# Designing a minibinder for ribulose-phosphate 3-epimerase

The target is bacterial ribulose-phosphate 3-epimerase, an enzyme of the pentose phosphate pathway. The site combines a charged helix face, the end of another helix with its following loop, and several nearby loops.

Target sequence: MGKISPSMMCADFMNLGRVIEIFEKTGVDYLHIDIMDGHYVPNLTFGVDFCKALYENTSIPLDIHLMVEKPLFFAEIFSRFKGSIISFHPEVDYHPIRTIEIIKNSGCRAGIAIDPALPVSNFVHLFPQLDMVCIMTVNPGYSGQKLLPFCIDKIKETAGIVKDKRFNLEIEVDGNVSWKNLPVMMDAGADIFVAGTSSIFADGQDLEEAIKRFKRIIGGTDG

Starting binder, 82 residues: SYTAEDPIARALKVILKADARGSPDRVATLVRRLFKVVRAESKRTGESIEDIVRRVAAEEPEISQEFLDKVLAQLRALEAAQ

Modelled complex:
Amino acid sequence: MGKISPSMMCADFMNLGRVIEIFEKTGVDYLHIDIMDGHYVPNLTFGVDFCKALYENTSIPLDIHLMVEKPLFFAEIFSRFKGSIISFHPEVDYHPIRTIEIIKNSGCRAGIAIDPALPVSNFVHLFPQLDMVCIMTVNPGYSGQKLLPFCIDKIKETAGIVKDKRFNLEIEVDGNVSWKNLPVMMDAGADIFVAGTSSIFADGQDLEEAIKRFKRIIGGTDG
Amino acid sequence: SYTAEDPIARALKVILKADARGSPDRVATLVRRLFKVVRAESKRTGESIEDIVRRVAAEEPEISQEFLDKVLAQLRALEAAQ
Repeated sequence: MGKISPSMMCADFMNLGRVIEIFEKTGVDYLHIDIMDGHYVPNLTFGVDFCKALYENTSIPLDIHLMVEKPLFFAEIFSRFKGSIISFHPEVDYHPIRTIEIIKNSGCRAGIAIDPALPVSNFVHLFPQLDMVCIMTVNPGYSGQKLLPFCIDKIKETAGIVKDKRFNLEIEVDGNVSWKNLPVMMDAGADIFVAGTSSIFADGQDLEEAIKRFKRIIGGTDG
Repeated sequence: SYTAEDPIARALKVILKADARGSPDRVATLVRRLFKVVRAESKRTGESIEDIVRRVAAEEPEISQEFLDKVLAQLRALEAAQ
């Protein structure tokens, strides 16, 4: 049973109230919120006040993705949103186990995002403490990239490890989760799908109908 | 720490805010989302939906009995429709 997490940076910023109402009506599972610090990636996106506005004004769980050079610092800031998934890129963290512990002790669910270039095996020792692992299928930091095909194999590898070791975590995919790639990513073993401009936010489609279509493909229940 | 009741408490507060703004269609949508969450908890623990919501609301000082009764009426209607 797949879950949809729409990318908030792809939403119509001039109409967010209406977008959130559509997400509530269609049974969207998460709000995917990219936090960028201008150092890990050359962009700035959202901050604490954006997350607070959503957290206080909708019951949809937050899926906060920290694309930041200092994960511990930002994890402490964003773990105020209890029940949220807080994920970070562990390769820039001197002590990722400590960061995971802080996230979980704050009442949040802990995740990591694995850069395309890094092998899954580098991070398997983190999996027993994680609630989510995100496989980046494009380079982090900007939209409109093509799928890196070897990342499908990384999804399969991760799913195999989770099954074999019976870890209790979900596999998220982020990057070109398009109408074409979505079934392939599902078959590879992904659980949570970050939906962006190549699927639900593509030009020329009705957002509500696009989400219903997406949910039919991933086996989600209609609200 | 985070408990299975925390998403129910959060949902009640969000519904309260939508109700205060006079958005009845949105309130109905949010109550349907609450129903799915609390039904899952009800299946897991064996408690009734109404008992779970009453217990969670009792811990939240901003939730009045008048508001709680409105939410419970809608939850009963959703349960009866299943």

Every structure and binding effect here is computed, with nothing measured. Each round makes replacements in the best design so far and is judged against it.

## Round 1

Does R10E+R32Y make a stronger binder, a weaker one, or no change?

Prediction: A much weaker binder. In the starting design, R10 on binder helix 1 hydrogen-bonds to the backbone of target Y55, T58 and I60 and rests against Y55 and S59. R32, on helix 2, only grazes target K25. The variant has no reliable pose. Glutamate cannot donate arginine's hydrogen bonds, so R10E is the likelier cause, though it is not tested alone.

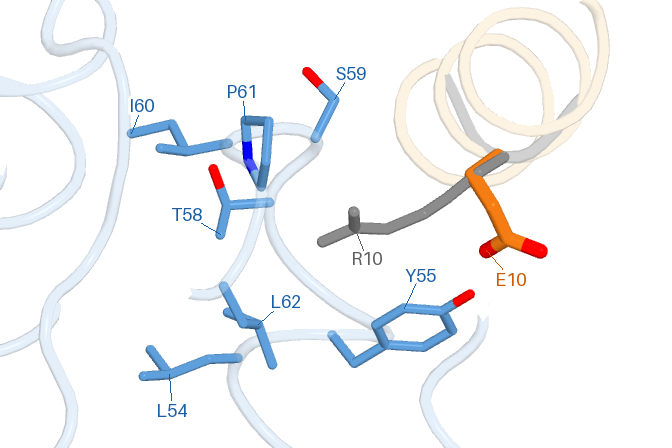
R10E, laid onto the earlier design's pose near target Y55, T58 and I60, with the old side chain gray, the new one orange and target residues blue. These views use one predicted model apiece and draw its polar contacts as dashes; the description keeps to bonds found in a majority of the models.

## Round 2

Should we worry about what Y2E+K36R does to binding?

Prediction: Yes, binding worsens. Y2, in the binder's opening loop, lies against target K82, G83 and G107, while glutamate there finds no lasting contact. On helix 2, R36 meets target G223, which K36 only brushed. That gain apparently cannot offset losing the ring.

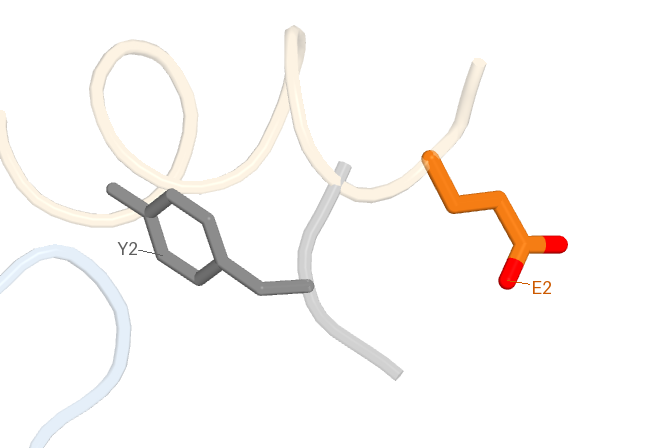
Y2E, with the old binder laid onto the new pose and no target residue close enough to draw.

## Round 3

How does S23R change affinity for the target?

Prediction: It probably raises it. Serine in this binder loop makes no lasting contact, but arginine reaches target E21 and forms a salt bridge, a likely source of the gain. Elsewhere, binder D6 settles against target K82 as Y2 leaves K82 and G107. S23R is carried forward.

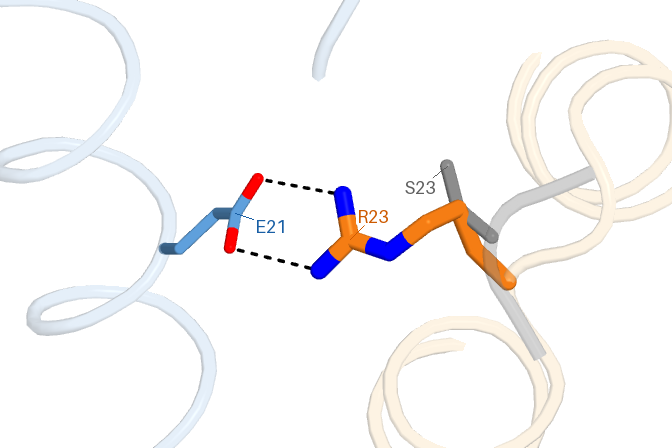
S23R beside target E21.

## Round 4

Where does P7D+K13R belong: stronger, weaker or unchanged?

Prediction: Stronger. Neither helix 1 position had a steady contact. Now D7 grazes target G83 and R109, and R13 grazes target Y55. An acid near R109 may be favorable, but such light contacts explain little, and neither replacement can be credited separately. Both are kept.

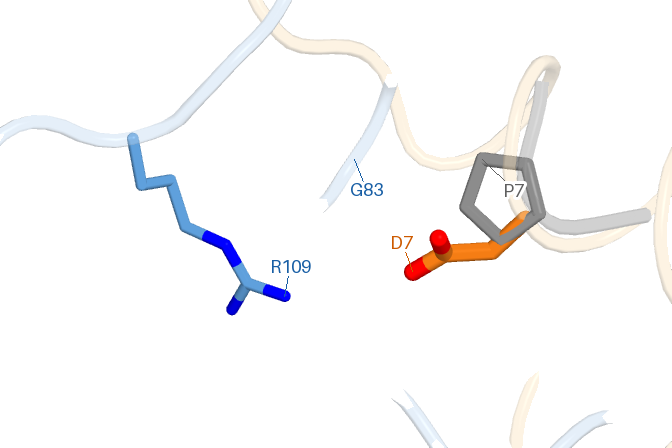
P7D near target G83 and R109.

## Round 5

Is E5D a cause for concern?

Prediction: No, it seems to leave binding about the same. The replacement shortens an acidic side chain on binder helix 1, and neither version holds a contact with the target. It is not adopted here.

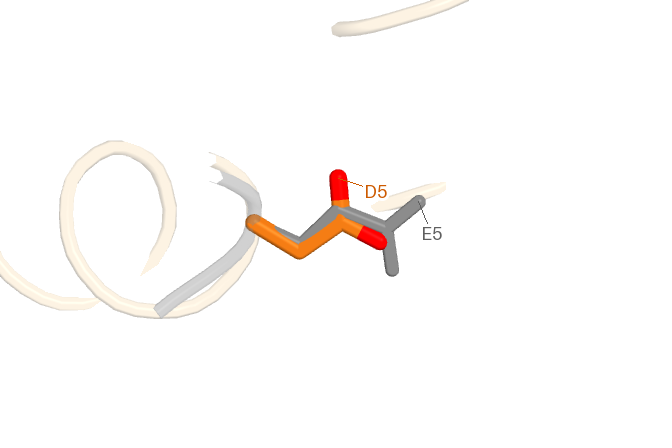
E5D, with no target residue within drawing range.

## Round 6

What does S1A+R23Y do to affinity?

Prediction: It probably lowers it sharply. Binder A1 keeps the backbone hydrogen bond that S1 made with target K104. Y23, however, loses the salt bridge to target E21. Binder R26 also leaves E21 and D6 leaves target K82, although K17 gains contact with target N57. Like serine, tyrosine lacks a charge to pair with E21, which points toward R23Y.

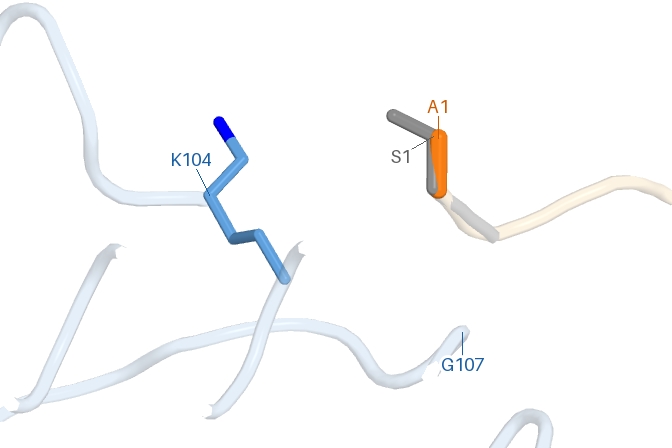
S1A beside target K104 and G107.

## Round 7

Is the binder stronger, weaker or no different with A4P+E5D?

Prediction: Stronger. Neither position holds a target contact before or after. Since E5D alone changed little in this same design, A4P probably supplies the benefit, alone or together with D5. Contacts do not explain it, but proline may steady the start of helix 1. Both replacements carry forward.

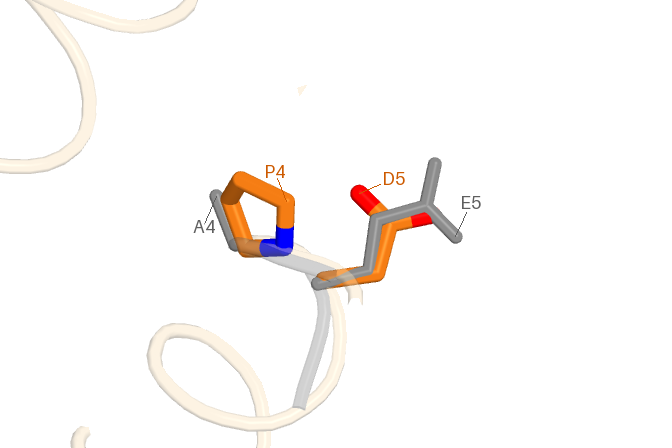
A4P+E5D, with no target residue near enough to show.

## Round 8

Should Y2L+D7S worry us?

Prediction: Yes, binding becomes much worse. Binder Y2 now rests on target G83 and R109, whereas leucine sits against K82, G83 and G107. S7 loses aspartate's light touch on G83 and R109, and binder S1 loses its hydrogen bond to target K104. Removing both a ring and an acid from beside R109 may unsettle this end of the binder.

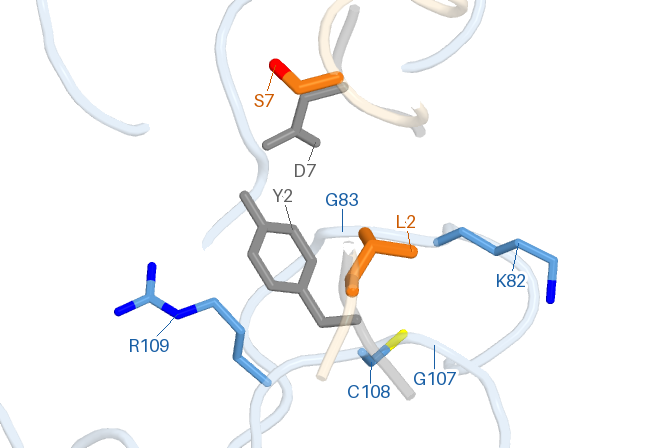
Y2L+D7S near target K82, G83, G107 and R109.

## Round 9

How does affinity respond to V37L?

Prediction: It probably stays about the same. Neither valine nor leucine at this position on binder helix 2 engages the target steadily. Binder K17 gains contact with target N57, without evident benefit. V37 stays.

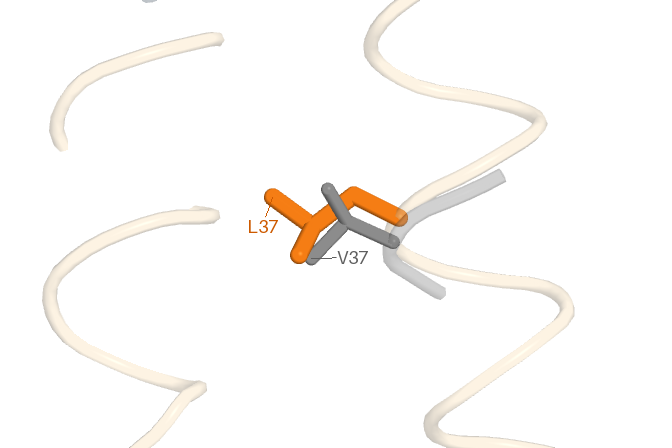
V37L, with no target residue close enough to draw.

## Round 10

Which describes R26I: stronger binding, weaker binding or no change?

Prediction: Much weaker binding. R26 on binder helix 2 lies against target E21, forms a salt bridge with E24 and hydrogen-bonds to the backbone of N57. Isoleucine retains only the contact with E21, and binder R33 also loses its hydrogen bond to E24. This single replacement suggests that the position needs arginine's charged, hydrogen-bonding tip as well as its bulk.

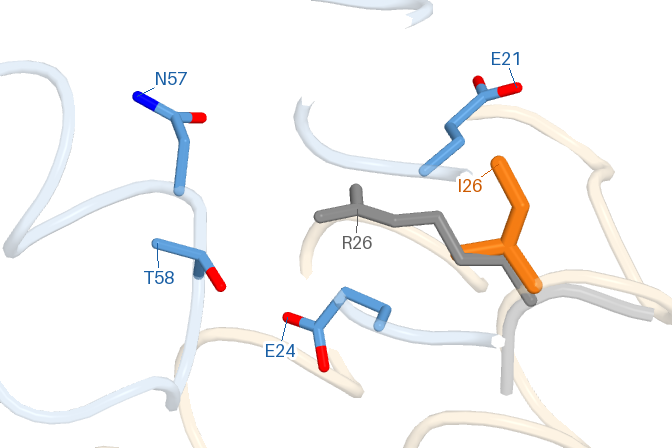
R26I among target E21, E24, N57 and T58.

## Round 11

Is there reason to worry about L30N+R33A?

Prediction: Yes, binding worsens. On binder helix 2, L30 and R33 both press against target E24, and R33 hydrogen-bonds to the backbone of E24 and V28. N30 only skims E24 and S59, and A33 only skims S59. Binder K17 gains a salt bridge to target E56 and contact with N57, apparently too little to compensate. Either replacement could contribute to the loss.

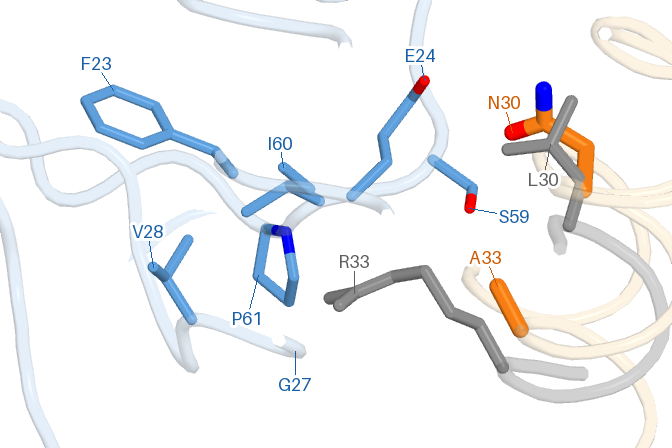
L30N+R33A near target E24, V28 and S59.

## Round 12

How does R10M+A11L affect affinity?

Prediction: It probably lowers it greatly, leaving no dependable pose. Methionine is long and flexible but cannot supply R10's hydrogen bonds to the backbone of target Y55, T58 and I60. Next door on helix 1, A11 just touched target S59, so a larger leucine might also crowd that loop.

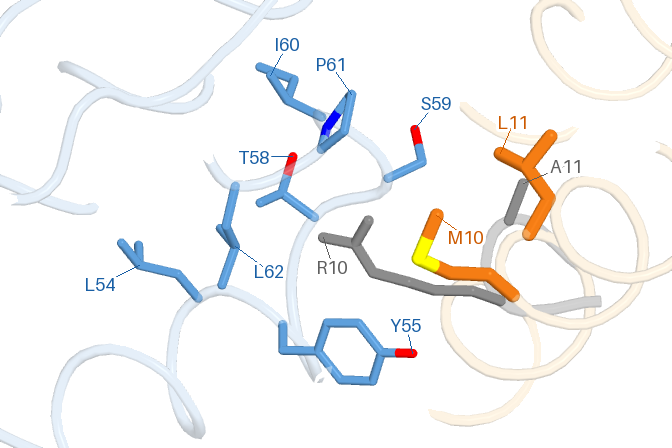
R10M+A11L by target Y55, T58, S59 and I60.

## Round 13

Does S1N+R21Q strengthen binding, weaken it or leave it alone?

Prediction: It strengthens it. Binder N1 preserves the backbone hydrogen bond to target K104. On binder helix 1, R21 was by now only brushing target N57, and Q21 has no lasting contact. Binder K36 gains contact with target G223. These small shifts do not clearly explain the gain or assign it to one replacement. Both are kept.

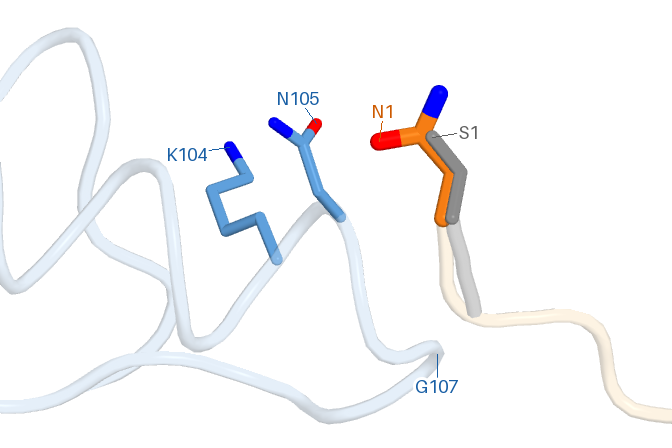
S1N beside target K104, N105 and G107.

## Round 14

Need we be concerned about Y2F+R33K?

Prediction: Yes, binding is far worse. Binder F2 keeps tyrosine's contacts with target G83 and R109, and D7 gains a salt bridge to R109. K33, however, loses the backbone hydrogen bonds to target E24 and V28 and merely grazes V28, S59 and I60. R33K is the likelier cause: lysine keeps the charge but lacks arginine's broad, flat hydrogen-bonding group.

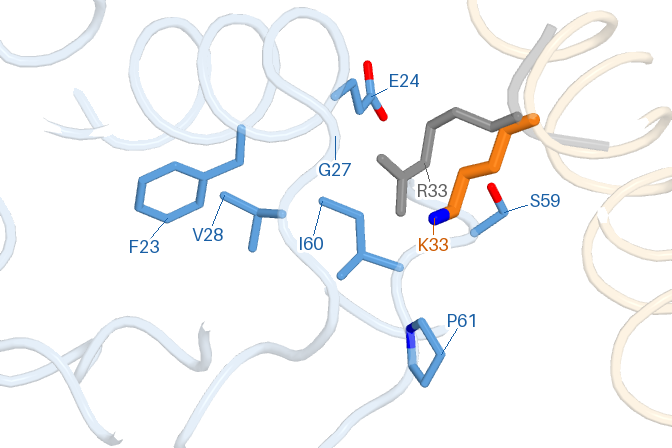
R33K near target E24, V28, S59 and I60.

## Round 15

What happens to affinity with Q74E+A77E?

Prediction: Probably very little. Both positions lie on binder helix 4 and have no steady target contact before or after, so the added negative charges seem to have nothing to act on. The pair is not kept.

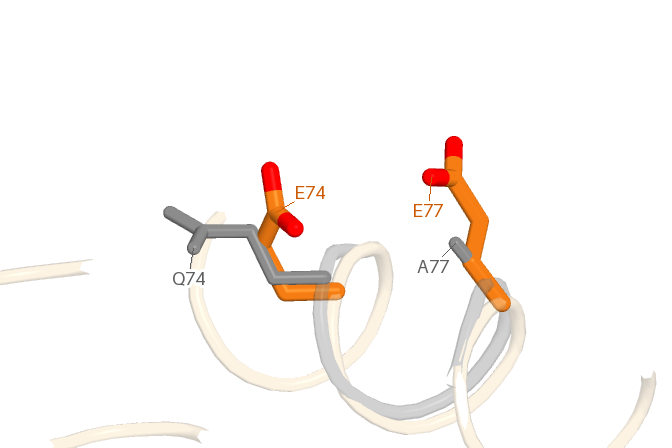
Q74E+A77E, with no target residue within drawing range.

## Round 16

Is R10T+V14Q stronger, weaker or unchanged as a binder?

Prediction: Much weaker, with no trustworthy pose. Threonine is probably too short to reach the target backbone that R10 holds. One turn along helix 1, V14 sat against target N57 and T58, and glutamine replaces that compact nonpolar group with a longer polar one. Both changes may matter.

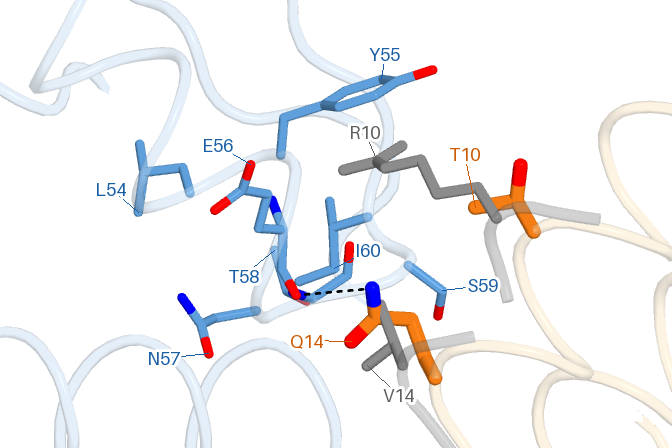
R10T+V14Q by target Y55, N57, T58 and I60.

## Round 17

Should we be uneasy about R10Y+R33Y?

Prediction: Yes, binding deteriorates severely and no convincing pose emerges. Binder R10 bonded to the backbone of target Y55, T58 and I60, and R33 to that of E24 and V28. A stiff ring with a lone hydroxyl is unlikely to reproduce either arrangement.

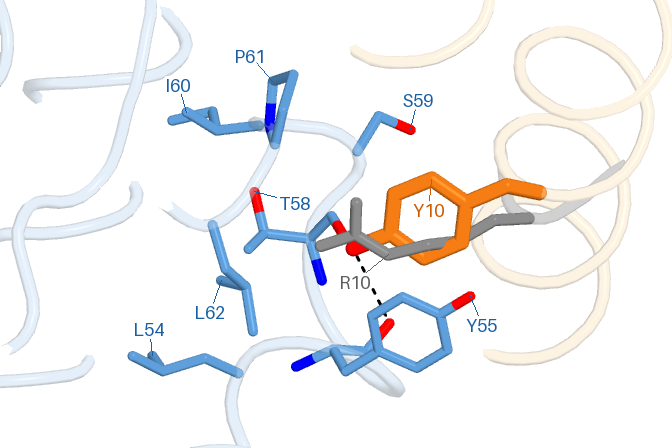
R10Y near target Y55, T58, S59 and I60.

## Round 18

How does R33E change affinity?

Prediction: It probably lowers it sharply. Binder E33 only brushes target E24 and G27, and arginine's backbone hydrogen bonds are gone. Glutamate also puts a negative charge near E24. Since variants carrying alanine, lysine or tyrosine here also fare worse, the shared problem appears to be the missing arginine group.

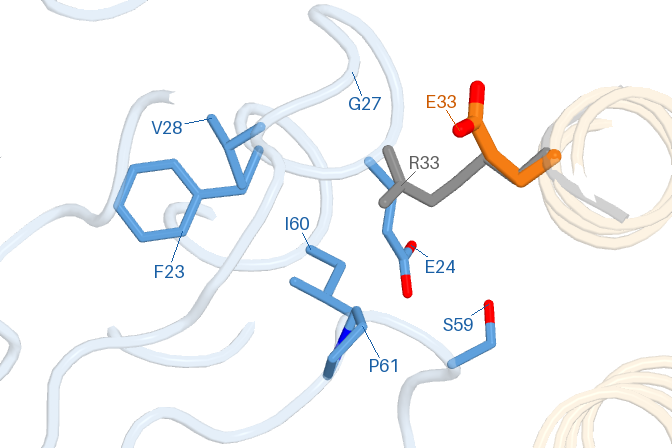
R33E near target E24, G27 and V28.

## The final design

The best design overall comes from round 13 and carries S1N+A4P+E5D+P7D+K13R+R21Q+S23R. It is predicted to bind far better than the starting design, with a confidently modelled interface.

Final sequence: NYTPDDDIARALRVILKADAQGRPDRVATLVRRLFKVVRAESKRTGESIEDIVRRVAAEEPEISQEFLDKVLAQLRALEAAQ

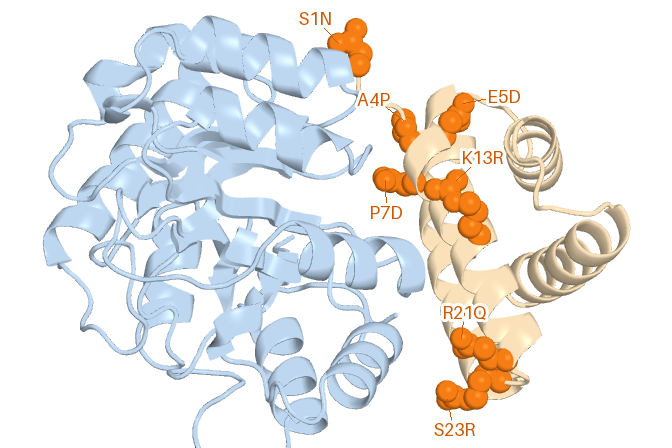
The final complex, with the target pale blue, the binder pale orange and side chains that differ from the start as orange spheres.

## What this target wants from a binder

The predictions favor arginine at binder positions 10, 26 and 33. R10 holds the backbone of target Y55, T58 and I60, R26 links E24 with the backbone of N57, and R33 holds the backbone of E24 and V28. Single replacements support R26 and R33 directly, while R10 is only changed in pairs, each of which loses the pose. Arginine at binder position 23 adds a favored salt bridge to target E21.

Around these, the models favor keeping Y2 against target G83 and R109, V14 against N57 and T58, and L30 against E24, though none is tested alone. Binder position 1 reaches target K104 through its backbone, whether it is serine, alanine or asparagine. Proline at position 4 appears to help without touching the target.

The predictions argue against exchanging the interface arginines for acidic, nonpolar, aromatic or short side chains, and even lysine looks a poor substitute at position 33. The changes tried at binder positions 37, 74 and 77, which lack steady target contacts, offer little predicted gain.